User: The target is ribosomal RNA small subunit methyltransferase E from Liberibacter.

Target sequence: MKIHSHLKRLFVDFPLCIKTQGKASGDQYHYLAHVLRMKEGDNILLFNGKDGEWLSKISYVGKSIRFKVEYQSRSQTKQSDVQYIFSPIKTNRLDYMIQKSVEMGMGAIRPVITRYTQNTHYNMDRVRTYTISAAEQCDILTLPFIYPPTTLEFLLKNWDHNCQIVFADETCGSENSLEKLHAIAHIPNVAILIGPEGGYHSEEKETLHSLPFVTPLSLGPRILRSDTAAVAAMALVQAICGDWY

Starting nanobody, numbered sequentially along the chain: QVQLVESGGGLVQAGDSLRLSCAASGRTFEDDAMGWFRQALGKEREFVAVITGDDLYTYYTDSVKGRFTISRDNAKNTVYLQMNSLKPEDTAVYYCARAVNPLRVPSGSDYGYDYWGQGTQVTVSS

A model of the two together, with the target as the first chain:
């Protein structure tokens, strides 16, 4: 229920209960005071990923901001069972994809390194910052789990075979994508794998096609860039296997 | 039976260094994720550091970044925590943890760890 849809939302690292008094970090002070220009006594919604969403008031105390937590506006939501597995791409497009994965309700973010991954630099703290920002903007109460990077080979070797991987594969042909998703919709955990811009090494593709827990999927008759492919796959999976259904 | 044995704890003064070791017995752990956690008196257990099974990545809680270093020696089935510039706030029982399914361990969480050691006390006096 969205009683306070006009209020700003802020993620905090402290526990939330009635009459909690918490303190803004230095970065949060700058954001609230200088970017949002919020005033003494203004209302704000706080959430921490665990305790639901809480209506709170802002108070300026010396050179800091404190929050007086008043009442819970929404109960905590359940962690999504849909996972996003991706090969890191260029920084600006990566930021976009992290935000879109949160908006689309992914419950986990899993970077993987493939043979053709060109950008091996991965900043976990930056990814966390973008997930928090998207959750603040998109009415999300439960942040995705953020997993450390691993190679594609290591991920596949150790993958839970009860979780299906939906693998966006342009060579798959356009046949029966919806039927393939319906066939796995009963499985409680699904992951979406989006490869690097340059595609996969032939051995990687052979391995993916050989695994019984991998479902190759066509995303139509045109070649989609990886960021477009990710959003399209997320929409199909949410519609057929996820929380849109 | 016992899978993880921590050692190297003790009483030290602020600014000192300590090196914790965690010996793993049984199967080889070269693919396992290994982590360190700590629990101060009267507080919940908190994440300190993790090293992934493929050794591609290490991650630390903010309060120890730049002071603590996690490492492992797969030949000895041992994980280490080098703790430099110790502060009284670092006083806690330190636990080693092992995840046989390394893909179930998110950054900064105690979720997905299957085996825990008995702990070793680290006390940092002012």
């Amino acid at each position: 229920m969205k009683i306070h849809s006009h209020l700003k939302r802020l993620f905090v690292d402290f526990p939330l209960c009635i009459k909690t008094q918490g303190k803004a970090s230095g970065d949060q002070y700058h954001y609230l005071a200088h970017v949002l220009r919020m005033k003494e006594g203004d209302n704000i919604l706080l959430f921490n990923g665990k305790d639901g969403e809480w209506l709170s008031k802002i108070s300026y105390v010396g050179k800091s901001i404190r929050f007086k937590v008043e009442y819970q506006s929404r109960s905590q939501t359940k962690q999504s069972d849909v996972q996003y597995i991706f090969s890191p791409i260029k920084t600006n497009r990566l930021d976009y994809m992290i935000q879109k994965s949160v908006e689309m309700g992914m419950g986990a973010i899993r970077p993987v390194i493939t043979r053709y991954t060109q950008n091996t630099h991965y900043n976990m703290d930056r990814v966390r910052t973008y997930t928090i920002s998207a959750a603040e903007q998109c009415d999300i109460l439960t942040l995705p789990f953020i997993y450390p990077p691993t190679t594609l080979e290591f991920l596949l070797k150790n993958w839970d075979h009860n979780c299906q991987i939906v693998f966006a594969d342009e060579t798959c042909g356009s046949e029966n994508s919806l039927e393939k998703l319906h066939a796995i919709a009963h499985i409680p955990n699904v992951a979406i794998l989006i490869g690097p811009e340059g595609g996969y090494h032939s051995e990687e593709k052979e391995t993916l096609h050989s695994l019984p827990f991998v479902t190759p999927l066509s995303l139509g008759p045109r070649i989609l860039r990886s960021d477009t492919a990710a959003v399209a796959a997320m929409a199909l999976v949410q519609a057929i296997c996820g929380d849109w259904y | 039976q016992v899978q993880l044995v921590e050692s190297g704890g003790g009483l030290v003064q602020a600014g000192d260094s300590l090196r914790l070791s965690c010996a793993a017995s049984g199967r080889t752990f070269e693919d396992d994720a290994m982590g360190w956690f700590r629990q101060a008196l009267g507080k919940e257990r908190e994440f300190v550091a993790v090293i992934t099974g493929d050794d591609l990545y290490t991650y630390y809680t903010d309060s120890v970044k730049g002071r603590f270093t996690i490492s492992r020696d797969n030949a000895k089935n041992t994980v280490y925590l080098q703790m430099n510039s110790l502060k009284p706030e670092d006083t806690a029982v330190y636990y080693c943890a092992r995840a046989v399914n390394p893909l179930r361990v998110p950054s900064g969480s105690d979720y997905g760890y299957d085996y825990w050691g008995q702990g070793t006390q680290v006390t940092v006096s002012s």

Expert: All structures and binding outcomes here come from computed models of the complex, not from measurements.

User: What does D31S+T52S+L103M do to the nanobody?

Expert: In CDR1, D31 touches target F154 and forms a salt bridge with K157. In CDR2, T52 rests on target P148. In CDR3, L103 nestles among target F154, L155, N158 and W159, with a backbone hydrogen bond to R110. The variant is predicted to bind much worse. The pose shifts, S31 lacks the salt bridge, S52 only grazes P148, and M103 trades W159 for T150. Any of these could contribute.

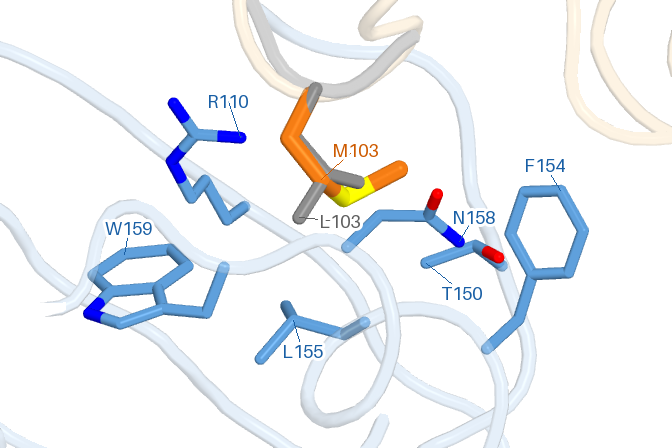
L103M near target R110, F154, L155 and W159, with the old side chain gray, the new one orange and target residues blue. The close-ups each come from a single predicted structure, whose polar contacts are dashed; a bond that most other predictions lack is treated as absent in the text.

User: What about D54S+Y57T+S107N?

Expert: D54 hydrogen-bonds to target T150 and touches F154, while Y57 covers target M124, P148 and P149. S107 meets target M124 and pairs backbones with I146. Predicted binding is far worse, and the model cannot place the nanobody reliably. Losing the ring at 57 may matter, but the changes cannot be separated.

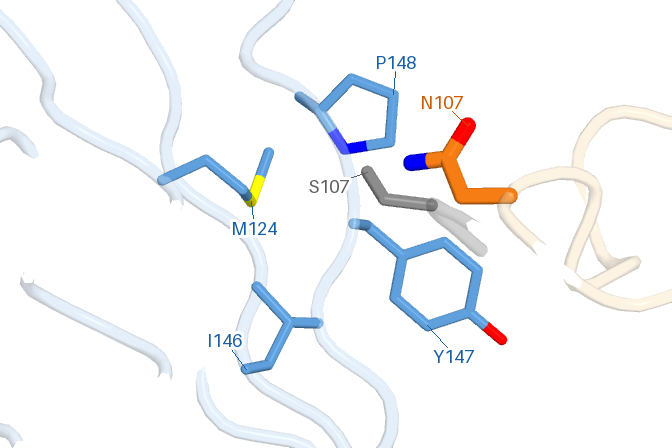
S107N overlaid on the earlier pose, near target M124, I146, Y147 and P148.

User: And Y59D+P102F?

Expert: Y59 lies against target M124, and P102 against target F154 and N158. This pair is predicted to bind much worse, with no dependable docking arrangement. Aspartate may be repelled by target D125, or replacing the rigid proline may unsettle CDR3.

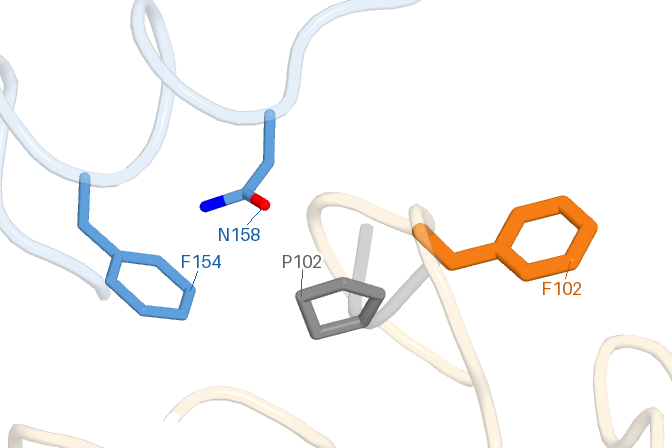
P102F overlaid on the earlier pose, beside target F154 and N158.

User: What happens with T52L alone?

Expert: T52's contact is target P148. The variant is predicted to bind better and becomes the current lead. L52 keeps that contact, while binder L56 gains target F154 and binder Y111 gains target F145. A larger nonpolar side chain plausibly suits the proline ring and adjusts how the loops sit.

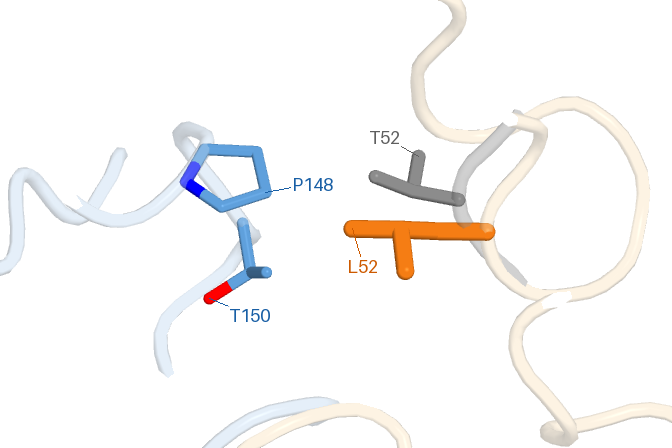
T52L beside target P148 and T150.

User: How does D31W fare?

Expert: In the current lead, D31 touches target F154, pairs with K157 and hydrogen-bonds to N158. Tryptophan is predicted to bind far worse, and no convincing pose emerges. It removes the charge and probably adds more bulk than this spot accepts.

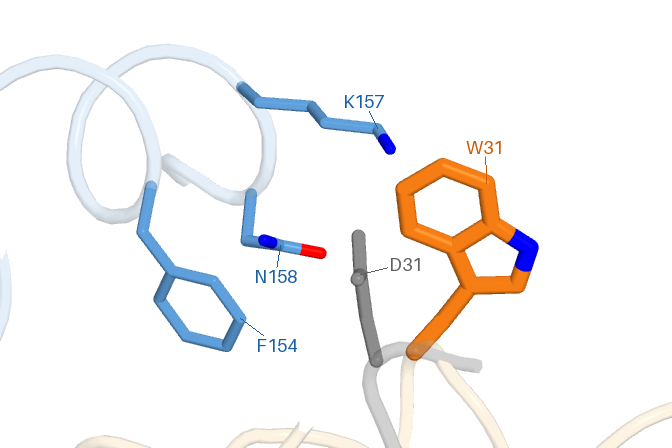
D31W overlaid on the earlier pose, near target F154, K157 and N158.

User: What about M34L+Y57F+S107L?

Expert: M34 has no steady target contact, Y57 covers target P148 and P149, and S107 touches target M124 while pairing backbones with I146. The combination is predicted to bind better and becomes the current lead, retaining L52. L34 still has no steady contact, but F57 reaches M124. L107 keeps the backbone bond and spreads across M124, I146, Y147 and P148. Fuller coverage of this hydrophobic patch likely outweighs some losses, including binder D31's salt bridge, though no single change can take the credit.

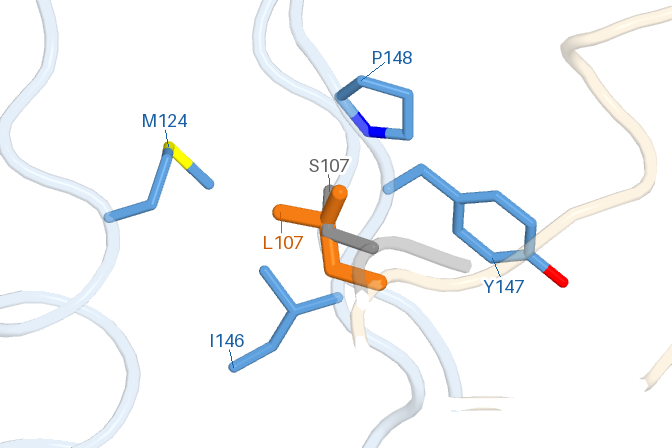
S107L among target M124, I146, Y147 and P148.

User: What does L103F+V105Y give?

Expert: L103 occupies the pocket lined by target F154, L155, N158 and W159, and V105 only brushes target Y147 and P148. The variant is predicted to bind much worse, with no trustworthy placement. The added rings may crowd CDR3 away from the surface.

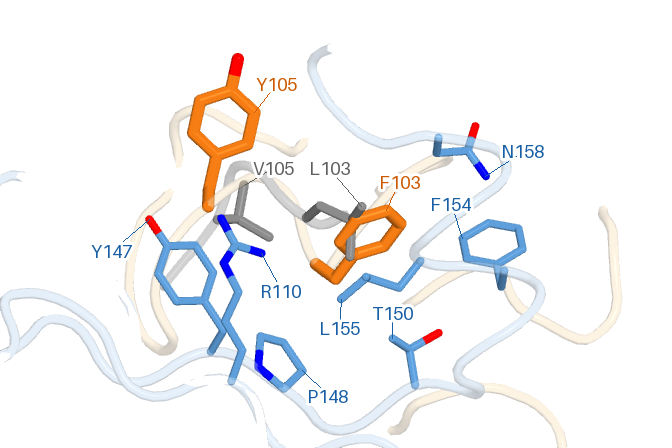
L103F+V105Y near target R110, Y147, P148, F154 and L155.

User: And L107D+Y111F?

Expert: L107 covers the patch around target M124 and P148, and Y111 touches target F145. Together, the changes are predicted to bind worse. F111 keeps its contact, and D107 gains a salt bridge to target R128 but loses Y147 and P148. Binder F57 also leaves M124 and P148. The new charge pair apparently cannot repay the lost nonpolar contact.

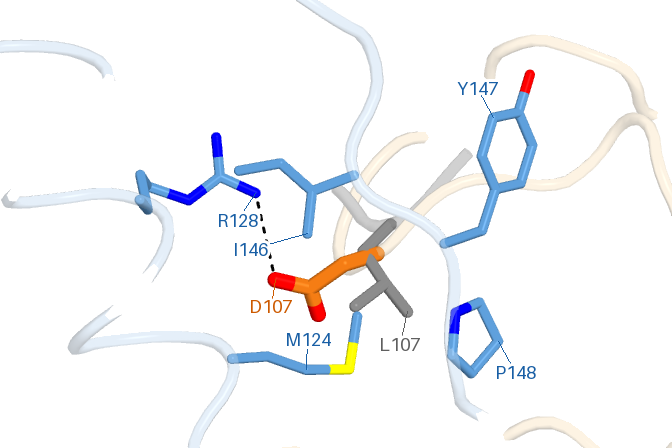
L107D near target M124, R128, I146, Y147 and P148.

User: How about P102V+L103Y+L107I?

Expert: P102 touches target F154, L103 fills the neighboring pocket, and L107 spans target M124, I146, Y147 and P148. The prediction is for far worse binding. V102 keeps F154 and I107 loses Y147, while Y103 retains only its backbone bond to target R110. The vacated pocket is a likely cause.

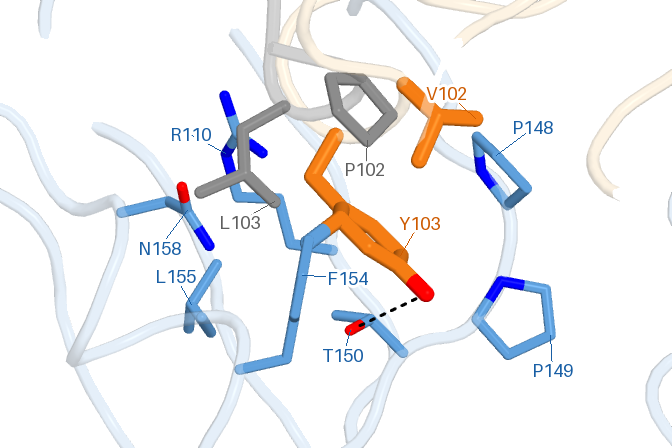
L103Y+P102V near target R110, T150, F154, L155 and N158.

User: What comes of N101T+L107R+Y111H?

Expert: N101 hydrogen-bonds to the backbone of target N158, L107 sits on the hydrophobic patch, and Y111 meets target F145. This variant is predicted to bind much worse, and its position on the target is uncertain. Arginine on a nonpolar surface near target R128 is one possible problem.

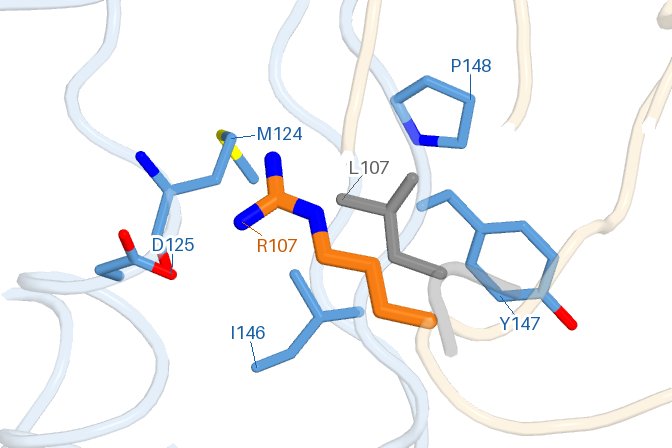
L107R overlaid on the earlier pose, near target M124, D125, I146 and Y147.

User: What about Y59R+V105I+P106Y?

Expert: Y59 touches target M124 and now hydrogen-bonds to D125. V105 skims target Y147 and P148, and P106 rests on target F145 and Y147. Predicted binding is far worse. R59 forms a salt bridge with D125, and I105 and Y106 keep similar contacts. However, binder N101 loses its hydrogen bond, L107 loses target Y147, and Y111 loses target F145. Replacing the proline may distort CDR3.

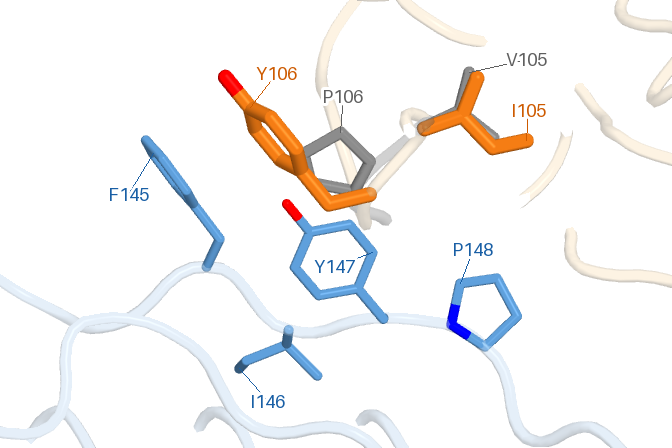
P106Y+V105I beside target F145, I146, Y147 and P148.

User: And Y59R+L107I?

Expert: Y59 engages target M124 and D125, while L107 covers the adjoining patch. The pair is predicted to bind worse. R59 keeps M124 but makes neither a hydrogen bond nor a salt bridge to D125, and I107 keeps leucine's partners. The missing polar contact or isoleucine's different branching could be responsible.

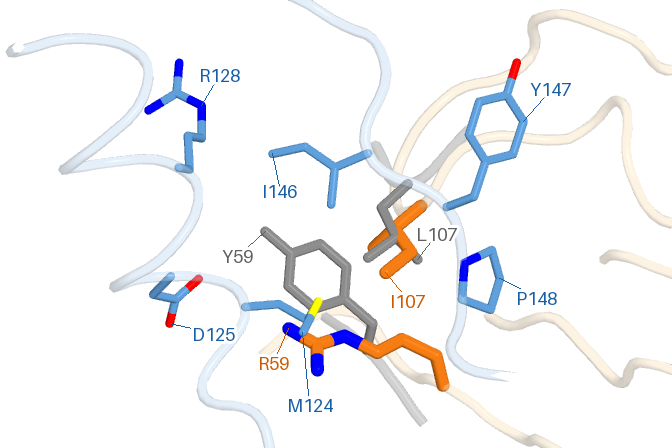
L107I+Y59R near target M124, D125, I146, Y147 and P148.

User: What does D55V do?

Expert: D55, in CDR2, has no steady target contact. The variant is predicted to bind about the same, so the current lead stays. V55 reaches target T150, but this peripheral contact seems to add little.

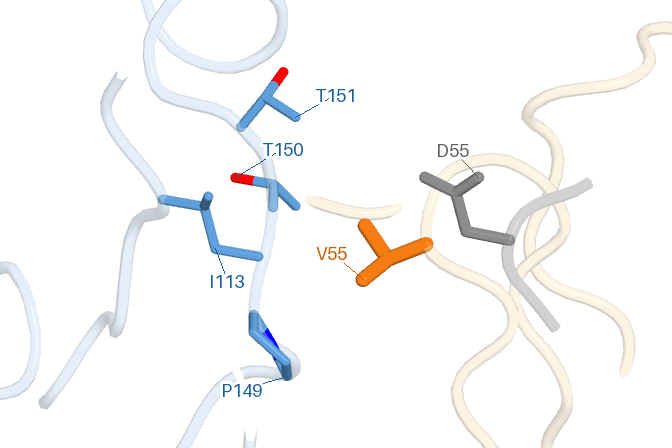
D55V near target I113, P149, T150 and T151.

User: And L103A?

Expert: L103 contacts target F154, L155, N158 and W159, and its backbone bonds to R110. Alanine is predicted to bind worse. The backbone bond survives, but the pocket contacts vanish, as does binder Y59's hydrogen bond to target D125. This single change shows that the leucine side chain matters, probably by filling the pocket.

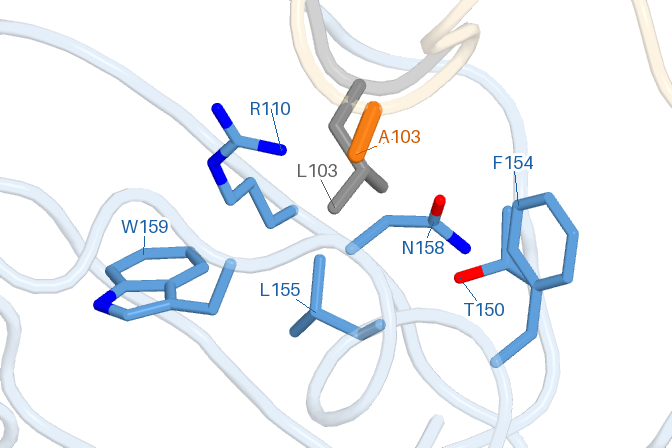
L103A near target R110, F154, L155, N158 and W159.

User: What about D31E+L103N+R104G?

Expert: D31 touches target F154, L103 sits in its pocket, and R104 grazes target Y147. The model predicts worse binding. E31 swaps F154 for a salt bridge to target K157, and G104 still skims Y147. N103 hydrogen-bonds to the backbones of target L155 and N158 but loses F154 and W159. Polar bonds seem a poor substitute for contact with those rings, though glycine may also loosen the loop.

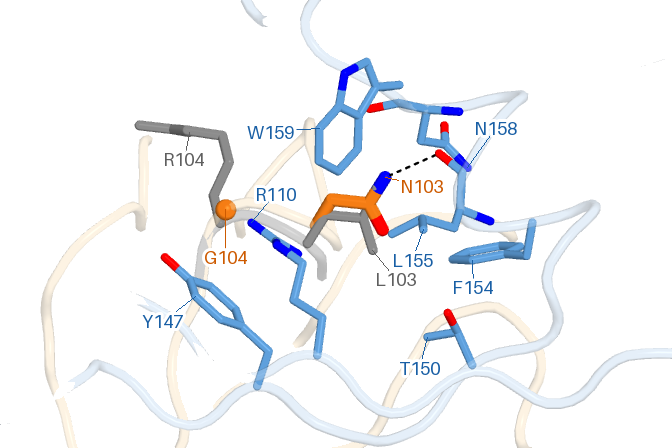
L103N+R104G near target R110, Y147, F154, L155, N158 and W159.

User: How does L52T+D55V turn out?

Expert: L52 rests on target P148, and D55 has no steady partner. The variant is predicted to bind better and becomes the current lead. T52 keeps P148, and V55 lightly brushes target I113, P149 and T151. Binder D54 gains target F154 and a hydrogen bond to the T151 backbone, while binder N101 loses its bond. D55V alone was neutral and leucine at 52 helped earlier, so the preference at 52 appears to depend on its neighbors. Threonine may now let CDR2 settle more closely.

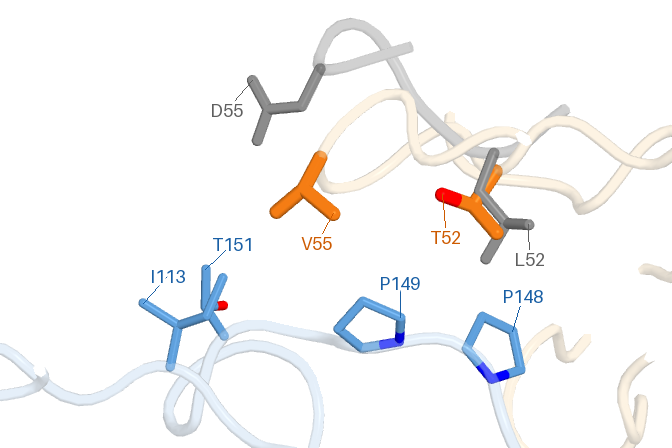
L52T+D55V near target I113, P148, P149 and T151.

User: What happens with V55F+L103W?

Expert: V55 skims target I113, P149 and T151, and L103 fills the pocket at target F154 and W159. This variant is predicted to bind much worse. F55 presses against I113, T150 and T151, and W103 keeps leucine's partners while also leaning on target R110. Yet binder D54 loses T151 and F154, and binder Y59 loses its bond to target D125. The bulky rings may pry the rest of the interface out of position.

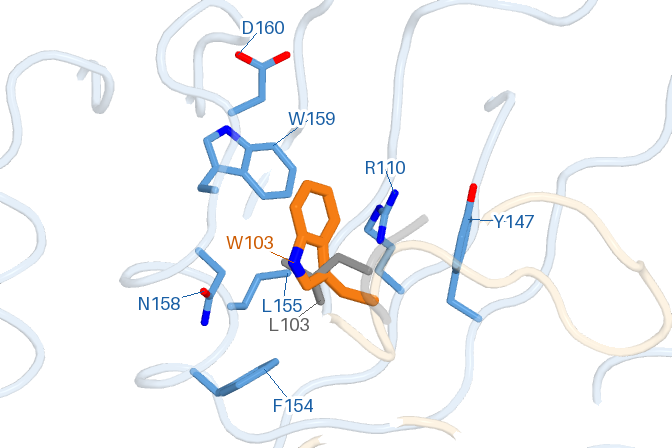
L103W among target R110, F154, L155, N158 and W159.

User: Which design is best overall?

Expert: The current lead, which carries M34L+D55V+Y57F+S107L and is back to threonine at 52. It is predicted to bind much better than the starting nanobody, with a confidently modelled interface.

Final sequence: QVQLVESGGGLVQAGDSLRLSCAASGRTFEDDALGWFRQALGKEREFVAVITGDVLFTYYTDSVKGRFTISRDNAKNTVYLQMNSLKPEDTAVYYCARAVNPLRVPLGSDYGYDYWGQGTQVTVSS

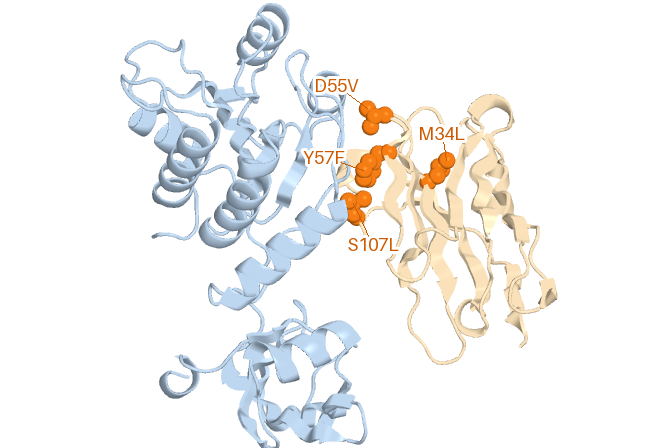
The whole final complex, with the target pale blue, the binder pale orange and side chains that differ from the start as orange spheres.

User: What does this target want from a binder?

Expert: The predictions favor well-fitted nonpolar side chains at two sites. Binder L103 fills the pocket of target F154, L155, N158 and W159, and every variant replacing it fares worse. Binder F57 and L107 cover the patch from target M124 to P148, where an aromatic ring and a leucine work well together. Backbone bonds from binder 103 to target R110 and binder 107 to target I146 accompany these contacts.

Around them, the models favor keeping binder P102 and P106 in CDR3, with Y111 against target F145. Binder Y59 and K65 engage target D125, and binder D54 bonds to the target T151 backbone. Binder 52 takes threonine or leucine depending on context, and 55 accepts valine.

The predictions disfavor tryptophan at binder 31 and, less certainly because other changes came with them, aromatic rings at 103, charges at 107 and replacement of the CDR3 prolines. Extra salt bridges or hydrogen bonds do not appear worth giving up hydrophobic contact.